# Designing a minibinder against YcgR

The target is the bacterial flagellar brake protein YcgR, possibly represented here by a single domain.

Target sequence: MAVPQRKQRASLAVGRDRLPVVVEGEAQPGLWVLAVLVPCKLAADQGLAGRLEFPTARGLCALEGVVQPDGCSDGRLLFWARTTRVEQRRELARIDVMLPVVLSWRVGTAGQRTYRTTTLDLSGGGALVAAPPGLKPDQEVGICLTLGDGGPDMLLRARVVRVVDRSRVALRFEAISESQRERIIRFVLRVQREQIRRRREVLSGGG

Starting binder, 77 residues in three helices: NKEEAKELMKEIFDLAFLIFLFFSEENIKEAIEDQKELIEDLEGLEKYFTEEEDREEYEFTLLILEHFYEEMKKEAQ

In silico complex, binder last:
Amino acid sequence: MAVPQRKQRASLAVGRDRLPVVVEGEAQPGLWVLAVLVPCKLAADQGLAGRLEFPTARGLCALEGVVQPDGCSDGRLLFWARTTRVEQRRELARIDVMLPVVLSWRVGTAGQRTYRTTTLDLSGGGALVAAPPGLKPDQEVGICLTLGDGGPDMLLRARVVRVVDRSRVALRFEAISESQRERIIRFVLRVQREQIRRRREVLSGGG
Amino acid sequence: NKEEAKELMKEIFDLAFLIFLFFSEENIKEAIEDQKELIEDLEGLEKYFTEEEDREEYEFTLLILEHFYEEMKKEAQ
Repeated sequence: MAVPQRKQRASLAVGRDRLPVVVEGEAQPGLWVLAVLVPCKLAADQGLAGRLEFPTARGLCALEGVVQPDGCSDGRLLFWARTTRVEQRRELARIDVMLPVVLSWRVGTAGQRTYRTTTLDLSGGGALVAAPPGLKPDQEVGICLTLGDGGPDMLLRARVVRVVDRSRVALRFEAISESQRERIIRFVLRVQREQIRRRREVLSGGG
Repeated sequence: NKEEAKELMKEIFDLAFLIFLFFSEENIKEAIEDQKELIEDLEGLEKYFTEEEDREEYEFTLLILEHFYEEMKKEAQ
């Protein structure tokens, strides 16, 4: 069960705002002290519903709770976590992209099938792929993914999360190394930034 | 158009926040450059945020991105 770590960077959603914070510690069970990194404009004289999001090795996790506003002048907020609710977001950075991938899986007791195809989307935790019929939920699939980032192909193990239809299968990566995950995340973030830049240029030039 | 600019500002903010949450010693130099470029992209949208309520949201978003950039630069020293 993931919990925030001391000195960890996090996101606090409260009201209409999303604030960058650093976790200073747990003052008592369920009560988190947060340093707010920007001027805080919370004006409520009562506790406000809040959501604290923080990174873990498995992705972005969240706690729901109540924010006490009485520390804003010192750049600190108190966050009472009402329940421990760990929500891992599958799509930390997710893009629709068609990348070359080779799938492999066992057929019967001694057989193996290899199938060359593409992703339809990609994130740090998984991919949607074009696949032939025959894959079943919870089945292990080997993946050879070509990112096109100048580095070597990635060999990953995955598991079928869902057979979407006759031609699409959702996969979750398993036993992925930190360096493999970071490489996928960096690629996804770069594509997203490039898409943002292109859209901004259209807005500026299209006027 | 203004609605596309508002949507793009939200996407810039979300991406900048993710970069801030997940940077590491191994990638901090690249992450700093990404933040700088996102700030430039947000600055390129300024003309769409002229009415007072829109301007306040824009200025606060930019303030947060600038804080991300400065905090990451301190960490890299």

The site on YcgR has two main parts. One is an arginine-rich helix carrying Arg186, Leu189, Gln192, Arg193, Ile196, Arg197, Arg199, Arg200 and Leu203. The other is a patch of strands and loops that includes Arg9, Arg18, Pro20, Leu37, Val38 and Pro55.

All structures and effects on binding described here come from computation, not experiment. Each candidate edits the best binder so far, called the incumbent, and is compared with it.

1. F22Y+Y69L. The binder's Phe22, in helix 1, rests on the target's Pro55, Leu60 and Leu92, while Tyr69 in helix 3 has no lasting contact. Predicted affinity is about level, so the starting design remains the incumbent. Tyr22 keeps Pro55, reaches Ile185 and hydrogen-bonds to Glu91, and Leu69 stays off the target. The new contacts may simply offset the lost leucine packing.

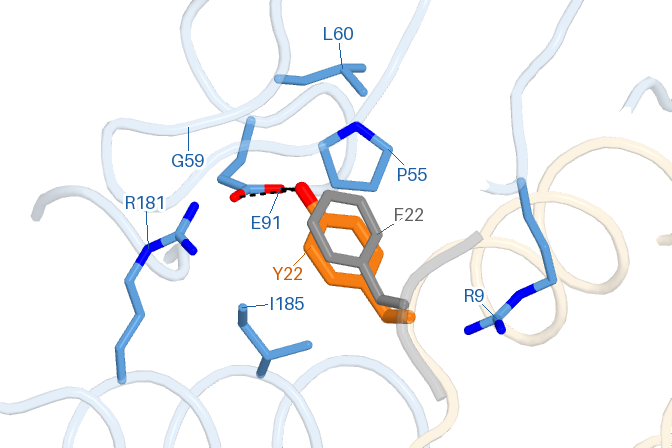
F22Y near the target's Pro55, Leu60, Glu91 and Ile185, with the old side chain gray, the new one orange and target residues blue. Here and below, any dashes link polar atoms that lie close in one sampled model; the text counts only contacts that most of the models share.

2. L8I+F13H+E40R+L45F. In helix 1, Leu8 lies against the target's Ile196, Arg199 and Arg200, and Phe13 against Arg18. In helix 2, Glu40 pairs with Arg197 and Leu45 touches Arg200. Predicted affinity falls. Phe45 adds Leu203, but Ile8 loses Arg200, His13 only grazes Arg18, and the Arg197 salt bridge disappears. Placing a positive charge beside the target's arginines is one plausible cost.

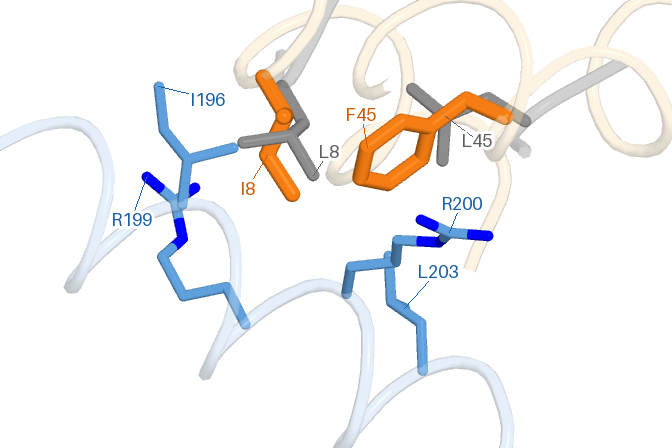
L8I and L45F with the target's Ile196, Arg199, Arg200 and Leu203.

3. F22Y+Y48F. Phe22 sits on the target's Pro55, Leu60 and Leu92, and Tyr48 in helix 2 both packs against Leu203 and hydrogen-bonds to its backbone. There is no real change in predicted affinity, and the incumbent stays. Tyr22 holds only Pro55, while Phe48 keeps the packing without the bond, suggesting that the hydroxyl at 48 contributes little.

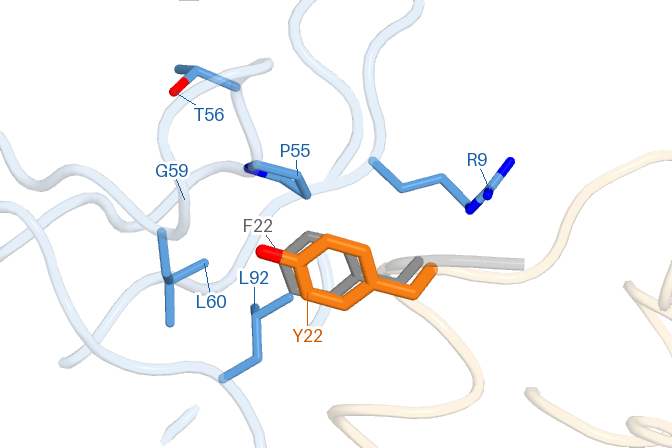
F22Y beside the target's Pro55, Leu60 and Leu92.

4. E4P+F20L+E30V+K47F. Glu4 touches the target's Leu203, and Phe20 in helix 1 lies on Arg9 and Leu37, with a backbone hydrogen bond to Arg9. Glu30 pairs with Arg186, and Lys47 brushes Leu203 and Ser204. Predicted affinity falls sharply. Pro4 still meets Leu203, but Val30 and Phe47 make no steady contact. Leu20 loses Leu37, and binder residues 20, 21 and 23 all lose their backbone bonds to Arg9. Losing the ring may loosen this segment, and proline may also disturb helix 1.

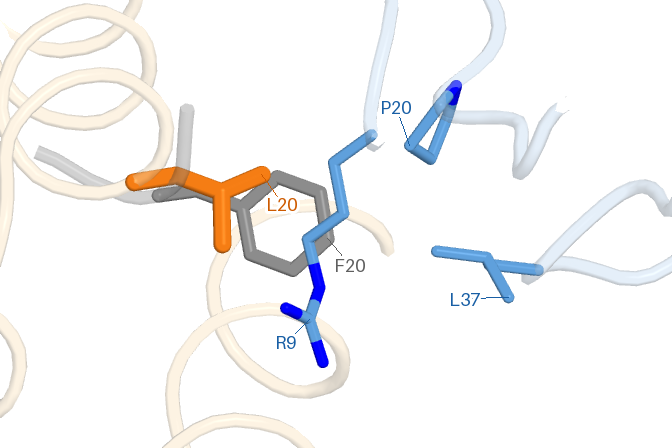
F20L with the target's Arg9, Pro20 and Leu37.

5. L15M+E30V+K47H+I64V. Leu15 in helix 1 nestles among the target's Leu189, Gln192, Arg193 and Ile196. Glu30 pairs with Arg186, Lys47 skims Leu203 and Ser204, and Ile64 in helix 3 covers Pro20 and Val38. Predicted affinity holds steady, leaving the incumbent in place. Met15 and Val64 preserve the old packing, His47 stays marginal, and Val30 gives up the salt bridge, which therefore looks dispensable.

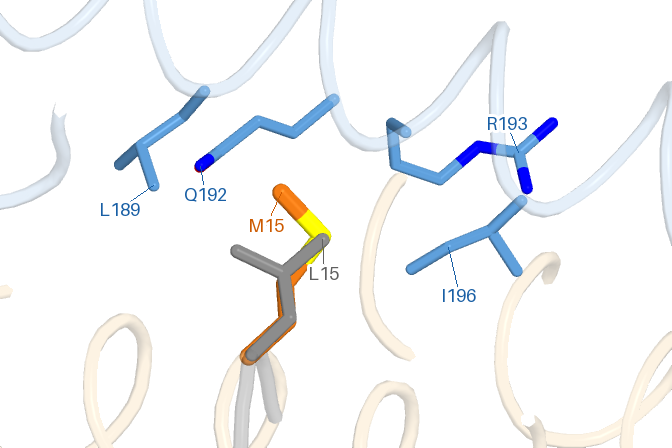
L15M among the target's Leu189, Gln192, Arg193 and Ile196.

6. F17W+E26L. Phe17 in helix 1 spans the target's Ser11, Arg18, Leu19 and Pro20, and Glu26 sits in a loop near the like-charged Glu182. The result is a large fall in predicted affinity. Trp17 keeps the same partners and Leu26 finds Leu189, but the binder's Leu15 loses Leu189, and its Leu21 and Phe23 lose their backbone bonds to Arg9. The larger ring may push helix 1 out of position.

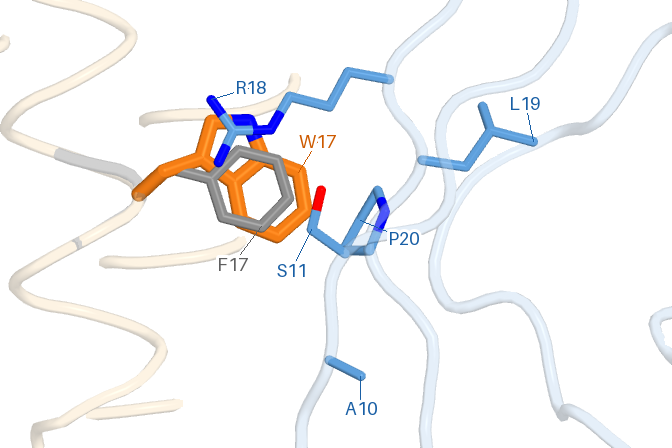
F17W against the target's Ser11, Arg18, Leu19 and Pro20.

7. F20Y+L21W. Phe20 touches the target's Arg9 and Leu37, its neighbour Leu21 touches Arg9 and Ala10, and both make backbone bonds to Arg9. Predicted affinity falls. Tyr20 keeps its contacts, while Trp21 trades Ala10 for Pro55 and Leu60. The binder's Phe22 loses Leu60 and its Phe17 loses Leu19, so tryptophan may be crowding its neighbours.

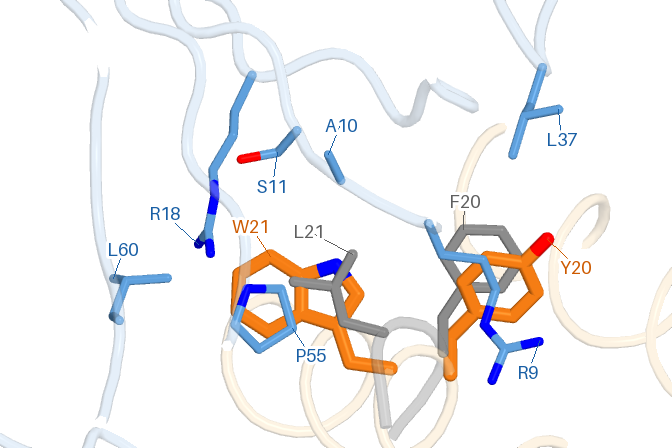
L21W and F20Y near the target's Arg9, Ala10, Leu37, Pro55 and Leu60.

8. F20Y+L63Q. Phe20 rests on the target's Arg9 and Leu37, and Leu63 in helix 3 on Pro39. This candidate's predicted affinity falls below the incumbent's. Tyr20 keeps Arg9 but loses Leu37, Gln63 hardly reaches Pro39, and the binder's His67 no longer bonds to the Leu37 backbone. Thinner contact along this loop may be responsible.

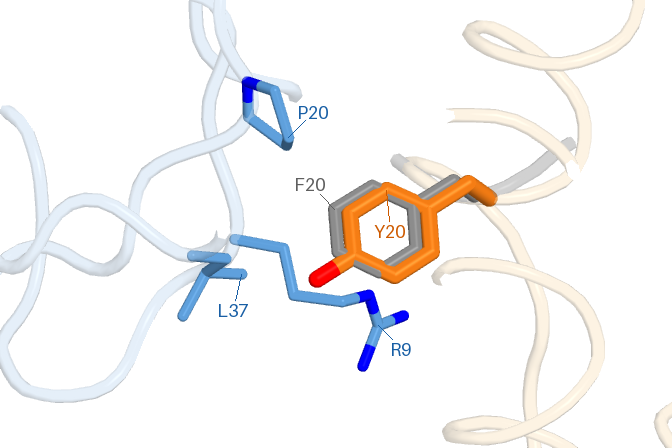
F20Y beside the target's Arg9, Pro20 and Leu37.

9. L21M+E30I. Leu21 packs against the target's Arg9 and Ala10 and has a backbone bond to Arg9, while Glu30 in helix 2 pairs with Arg186. Predicted affinity falls. Met21 leaves Arg9 to lie across Ala10, Ser11, Pro55 and Leu60, and Ile30 merely leans on Arg186. Since candidate 5 tolerates losing that salt bridge, the lost hold on Arg9 is the likelier cause.

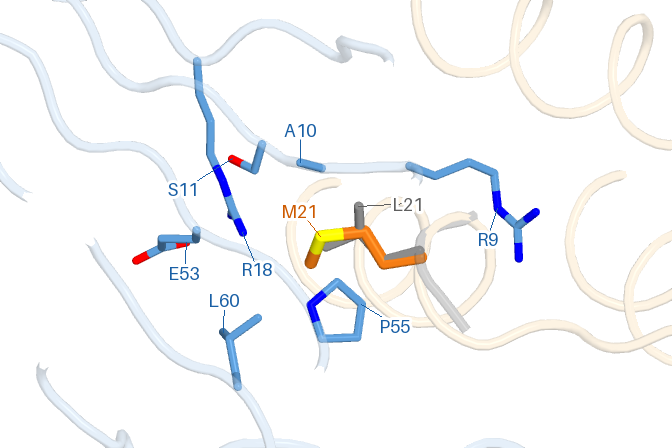
L21M with the target's Arg9, Ala10, Ser11, Pro55 and Leu60.

10. E4Q+L21V+A31Y+F68Y. Glu4 touches the target's Leu203, Leu21 holds Arg9 and Ala10, Ala31 has no steady partner, and Phe68 in helix 3 lies on Pro20. Predicted affinity falls steeply. Gln4 and Tyr68 keep their contacts, and Tyr31 gains Glu182 and Arg186. Val21 adds Pro55 but loses the backbone bond to Arg9, and the binder's Glu37 and Glu40 release Arg197. Valine's poor fit to helices could contribute.

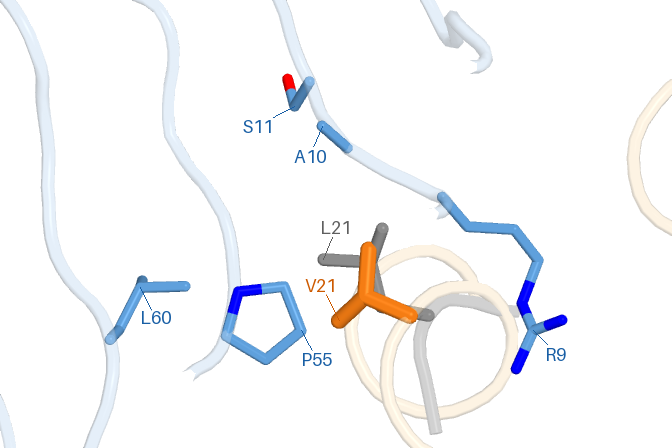
L21V near the target's Arg9, Ala10 and Pro55.

11. E7M+F22E+F23T+E26R. Glu7 grazes the target's Arg199, and Phe22 covers Pro55, Leu60 and Leu92. In the following loop, Phe23 packs and backbone-bonds with Arg9, and Glu26 lies near Glu182. Predicted affinity falls. Met7 remains peripheral, while Glu22 forms a salt bridge with Arg181 and Arg26 with Glu182. These apparently cannot repay the lost aromatic packing and the Arg9 backbone bonds lost at binder positions 21 and 23.

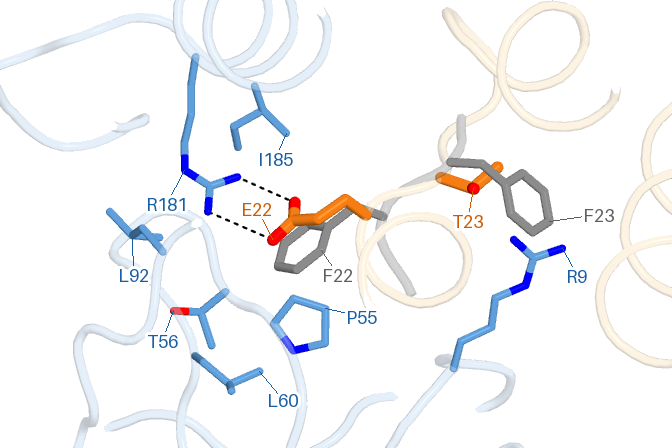
F22E and F23T with the target's Arg9, Pro55, Arg181 and Ile185.

12. I64V+E71Y. Both edits are in helix 3, where Ile64 covers the target's Pro20 and Val38 and Glu71 has no lasting contact. Predicted affinity rises, and this candidate becomes the incumbent. Val64 keeps only Pro20, Tyr71 settles on Arg9 and Leu37, and the binder's Phe20 gains Pro20. A flat ring suits both arginine and leucine surfaces. Tyr71 is the likelier source of the gain, since I64V brought no evident benefit in candidate 5, though neither edit is tested alone.

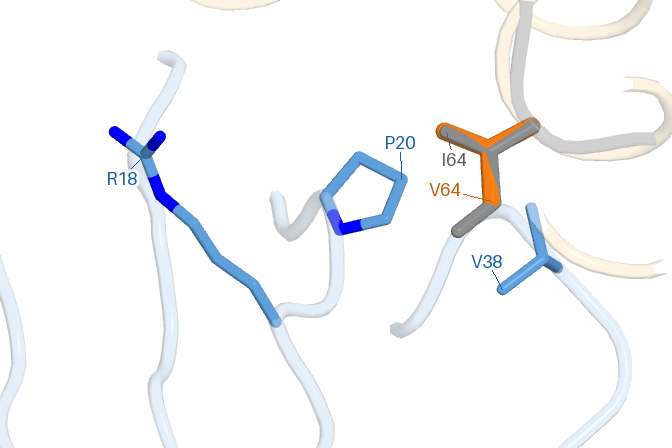
I64V beside the target's Arg18, Pro20 and Val38.

13. D14A+L21Q+L63E+Y71K. Asp14 pairs with the target's Arg18, Leu21 holds Arg9, Ala10 and Pro55, Leu63 touches Pro39, and Tyr71 covers Arg9 and Leu37. Predicted affinity falls a long way. The binder shifts: Ala14 has no steady partner, Gln21 bonds around the target's Arg82, Glu63 meets Leu48, and Lys71 pairs with Glu64. Removing a salt bridge and hydrophobic packing together probably leaves too little to hold the original pose.

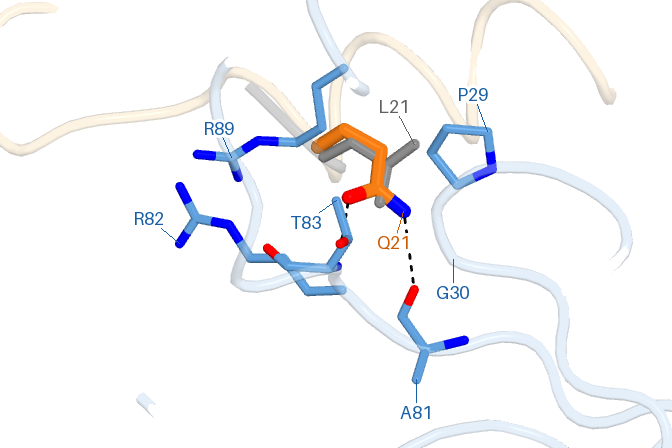
L21Q near the target's Ala81, Arg82 and Thr83, with the old binder overlaid on the new pose.

14. L21S+D41Y. Leu21 lies on the target's Arg9, Ala10 and Pro55. Asp41 in helix 2 touches Ile196 and forms salt bridges with Arg197 and Arg200. A large fall in predicted affinity follows. Ser21 keeps the backbone bond to Arg9 but packs only against Pro55. Tyr41 lies along the same target helix without a charge to pair with it, and the binder's Phe17 loses Arg18, Leu19 and Pro20. Both parts of the interface appear weakened.

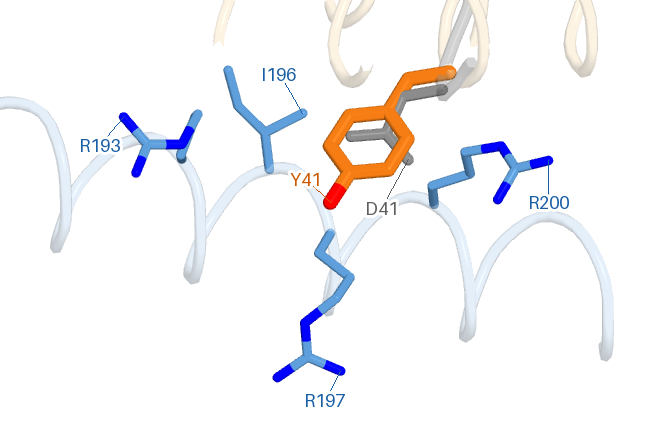
D41Y against the target's Ile196, Arg197 and Arg200.

15. F13H+L15N+D34G+L63S. Phe13 touches the target's Arg18, Leu15 sits among Leu189, Gln192, Arg193 and Ile196, Asp34 in helix 2 pairs with Arg193, and Leu63 touches Pro39. Predicted affinity rises, making this the new incumbent. His13 keeps Arg18, while Gly34 and Ser63 largely withdraw from the target. Asn15 hydrogen-bonds to Gln192, Arg193 and the Leu189 backbone, and the binder's Leu18, Ile19 and Phe22 gain packing. An amide plausibly suits these polar surroundings, but the gain belongs to the edits as a group.

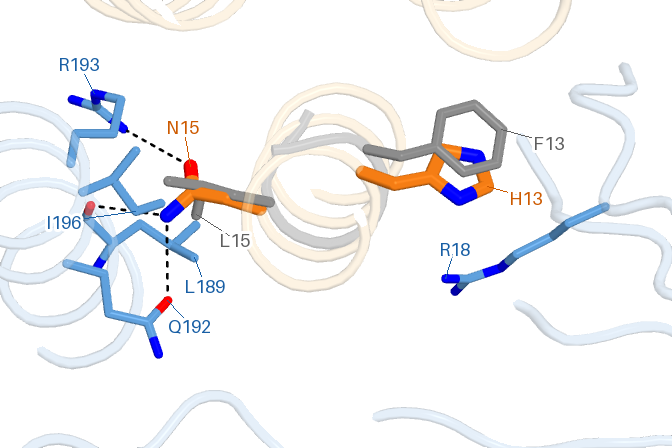
L15N and F13H with the target's Arg18, Leu189, Gln192 and Arg193.

16. G34R+E37K+E40K+F60L. Gly34 skims the target's Arg193, Glu37 pairs with Arg193 and backbone-bonds to Arg197, Glu40 pairs with Arg197, and Phe60 in helix 3 rests on Val38. Predicted affinity falls heavily. Lys37, Lys40 and Leu60 have no steady partners, Arg34 meets the target's Pro100 outside the site, and the binder's Asn15 loses Leu189. Repulsion from the arginine-rich helix is the likely reason.

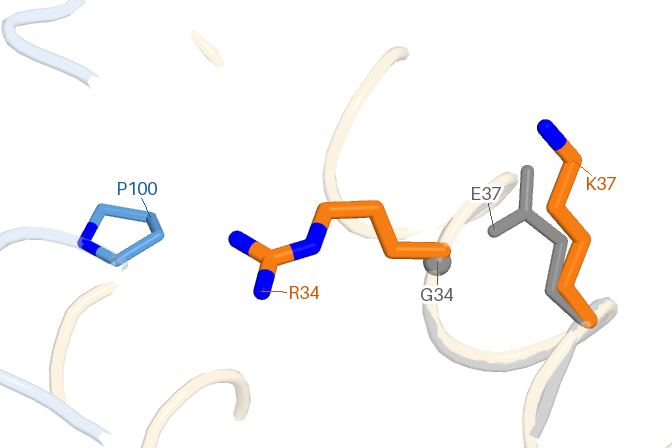
G34R and E37K with the target's Pro100, the old binder overlaid on the new pose.

17. E4M+N27Q+E37Y+G44W. Glu4 touches the target's Leu203 and Asn27 touches Arg186. Glu37 engages Arg193 and Arg197, and Gly44 in helix 2 makes a backbone bond to Ser204. Predicted affinity falls far below the incumbent's. Met4 keeps Leu203, Gln27 bonds to Glu182 and Arg186, and Trp44 covers Arg200, Leu203 and Ser204. However, Tyr37 hardly reaches its arginines, and the binder's Asn15 loses its bonds to Leu189 and Arg193. The added bulk may pry the helices apart.

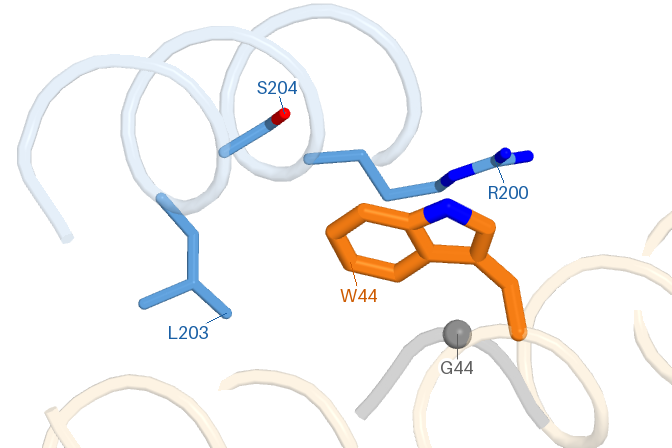
G44W beside the target's Arg200, Leu203 and Ser204.

18. N1D+E4S+F20L+D41K. Asn1 brushes the target's Leu203 and Glu4 rests on it. Phe20 holds Arg9, Pro20 and Leu37, and Asp41 pairs with Arg197 and Arg200. Predicted affinity falls sharply. No reliable pose emerges, so new contacts cannot be read. Lysine facing arginines and the loss of the ring at position 20 are reasonable suspects.

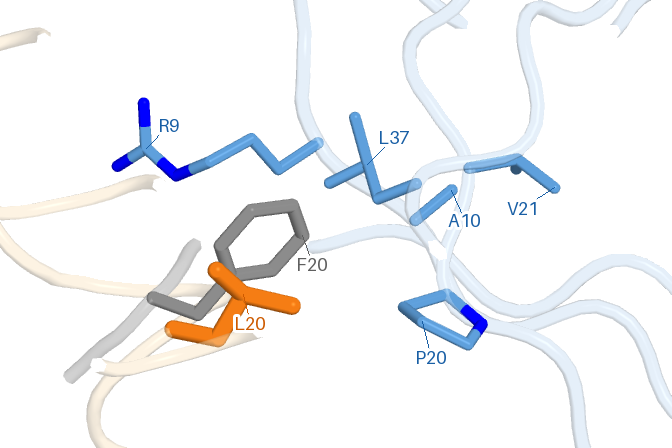
F20L with the target's Arg9, Pro20 and Leu37.

The best design overall is candidate 15, which carries F13H+L15N+D34G+L63S+I64V+E71Y. Its predicted affinity is far above that of the start, and its interface is modelled with confidence.

Final sequence: NKEEAKELMKEIHDNAFLIFLFFSEENIKEAIEGQKELIEDLEGLEKYFTEEEDREEYEFTLSVLEHFYEYMKKEAQ

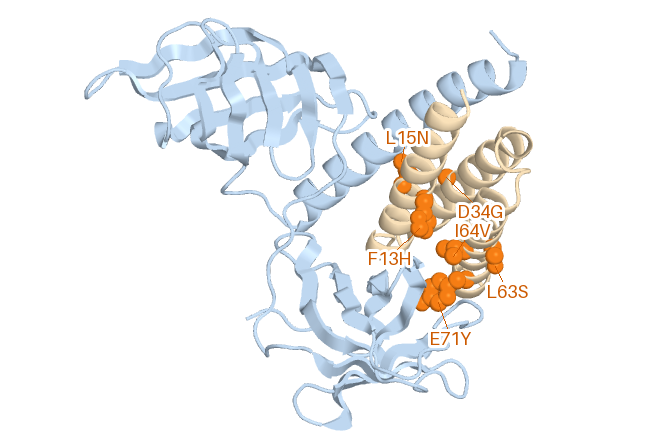
The final complex, with the target pale blue, the binder pale orange and side chains that differ from the start as orange spheres.

On the strand-and-loop patch, the predictions favor aromatic and hydrophobic side chains: the binder's Phe17 across the target's Arg18 and Pro20, Phe20 and Tyr71 over Arg9 and Leu37, Leu21 by Ala10, and phenylalanine or tyrosine at 22 by Pro55. They also favor keeping the backbone bonds from binder positions 20, 21 and 23 to Arg9, and Asp14 opposite Arg18.

Along the target's helix, they favor acids at binder positions 37, 40 and 41, facing Arg193, Arg197 and Arg200, with Leu8 on Ile196 and a hydrogen-bonding Asn15 by Gln192 and Arg193. Binder positions 30, 34 and 63 appear able to give up their contacts.

The predictions disfavor positive charge facing that helix, tryptophan at binder positions 17, 21 or 44, and every tested replacement of Phe20 or Leu21. Candidates that replace Glu4 also fare poorly, though its contacts do not explain why. Because every candidate combines edits, these preferences remain inferences about individual positions.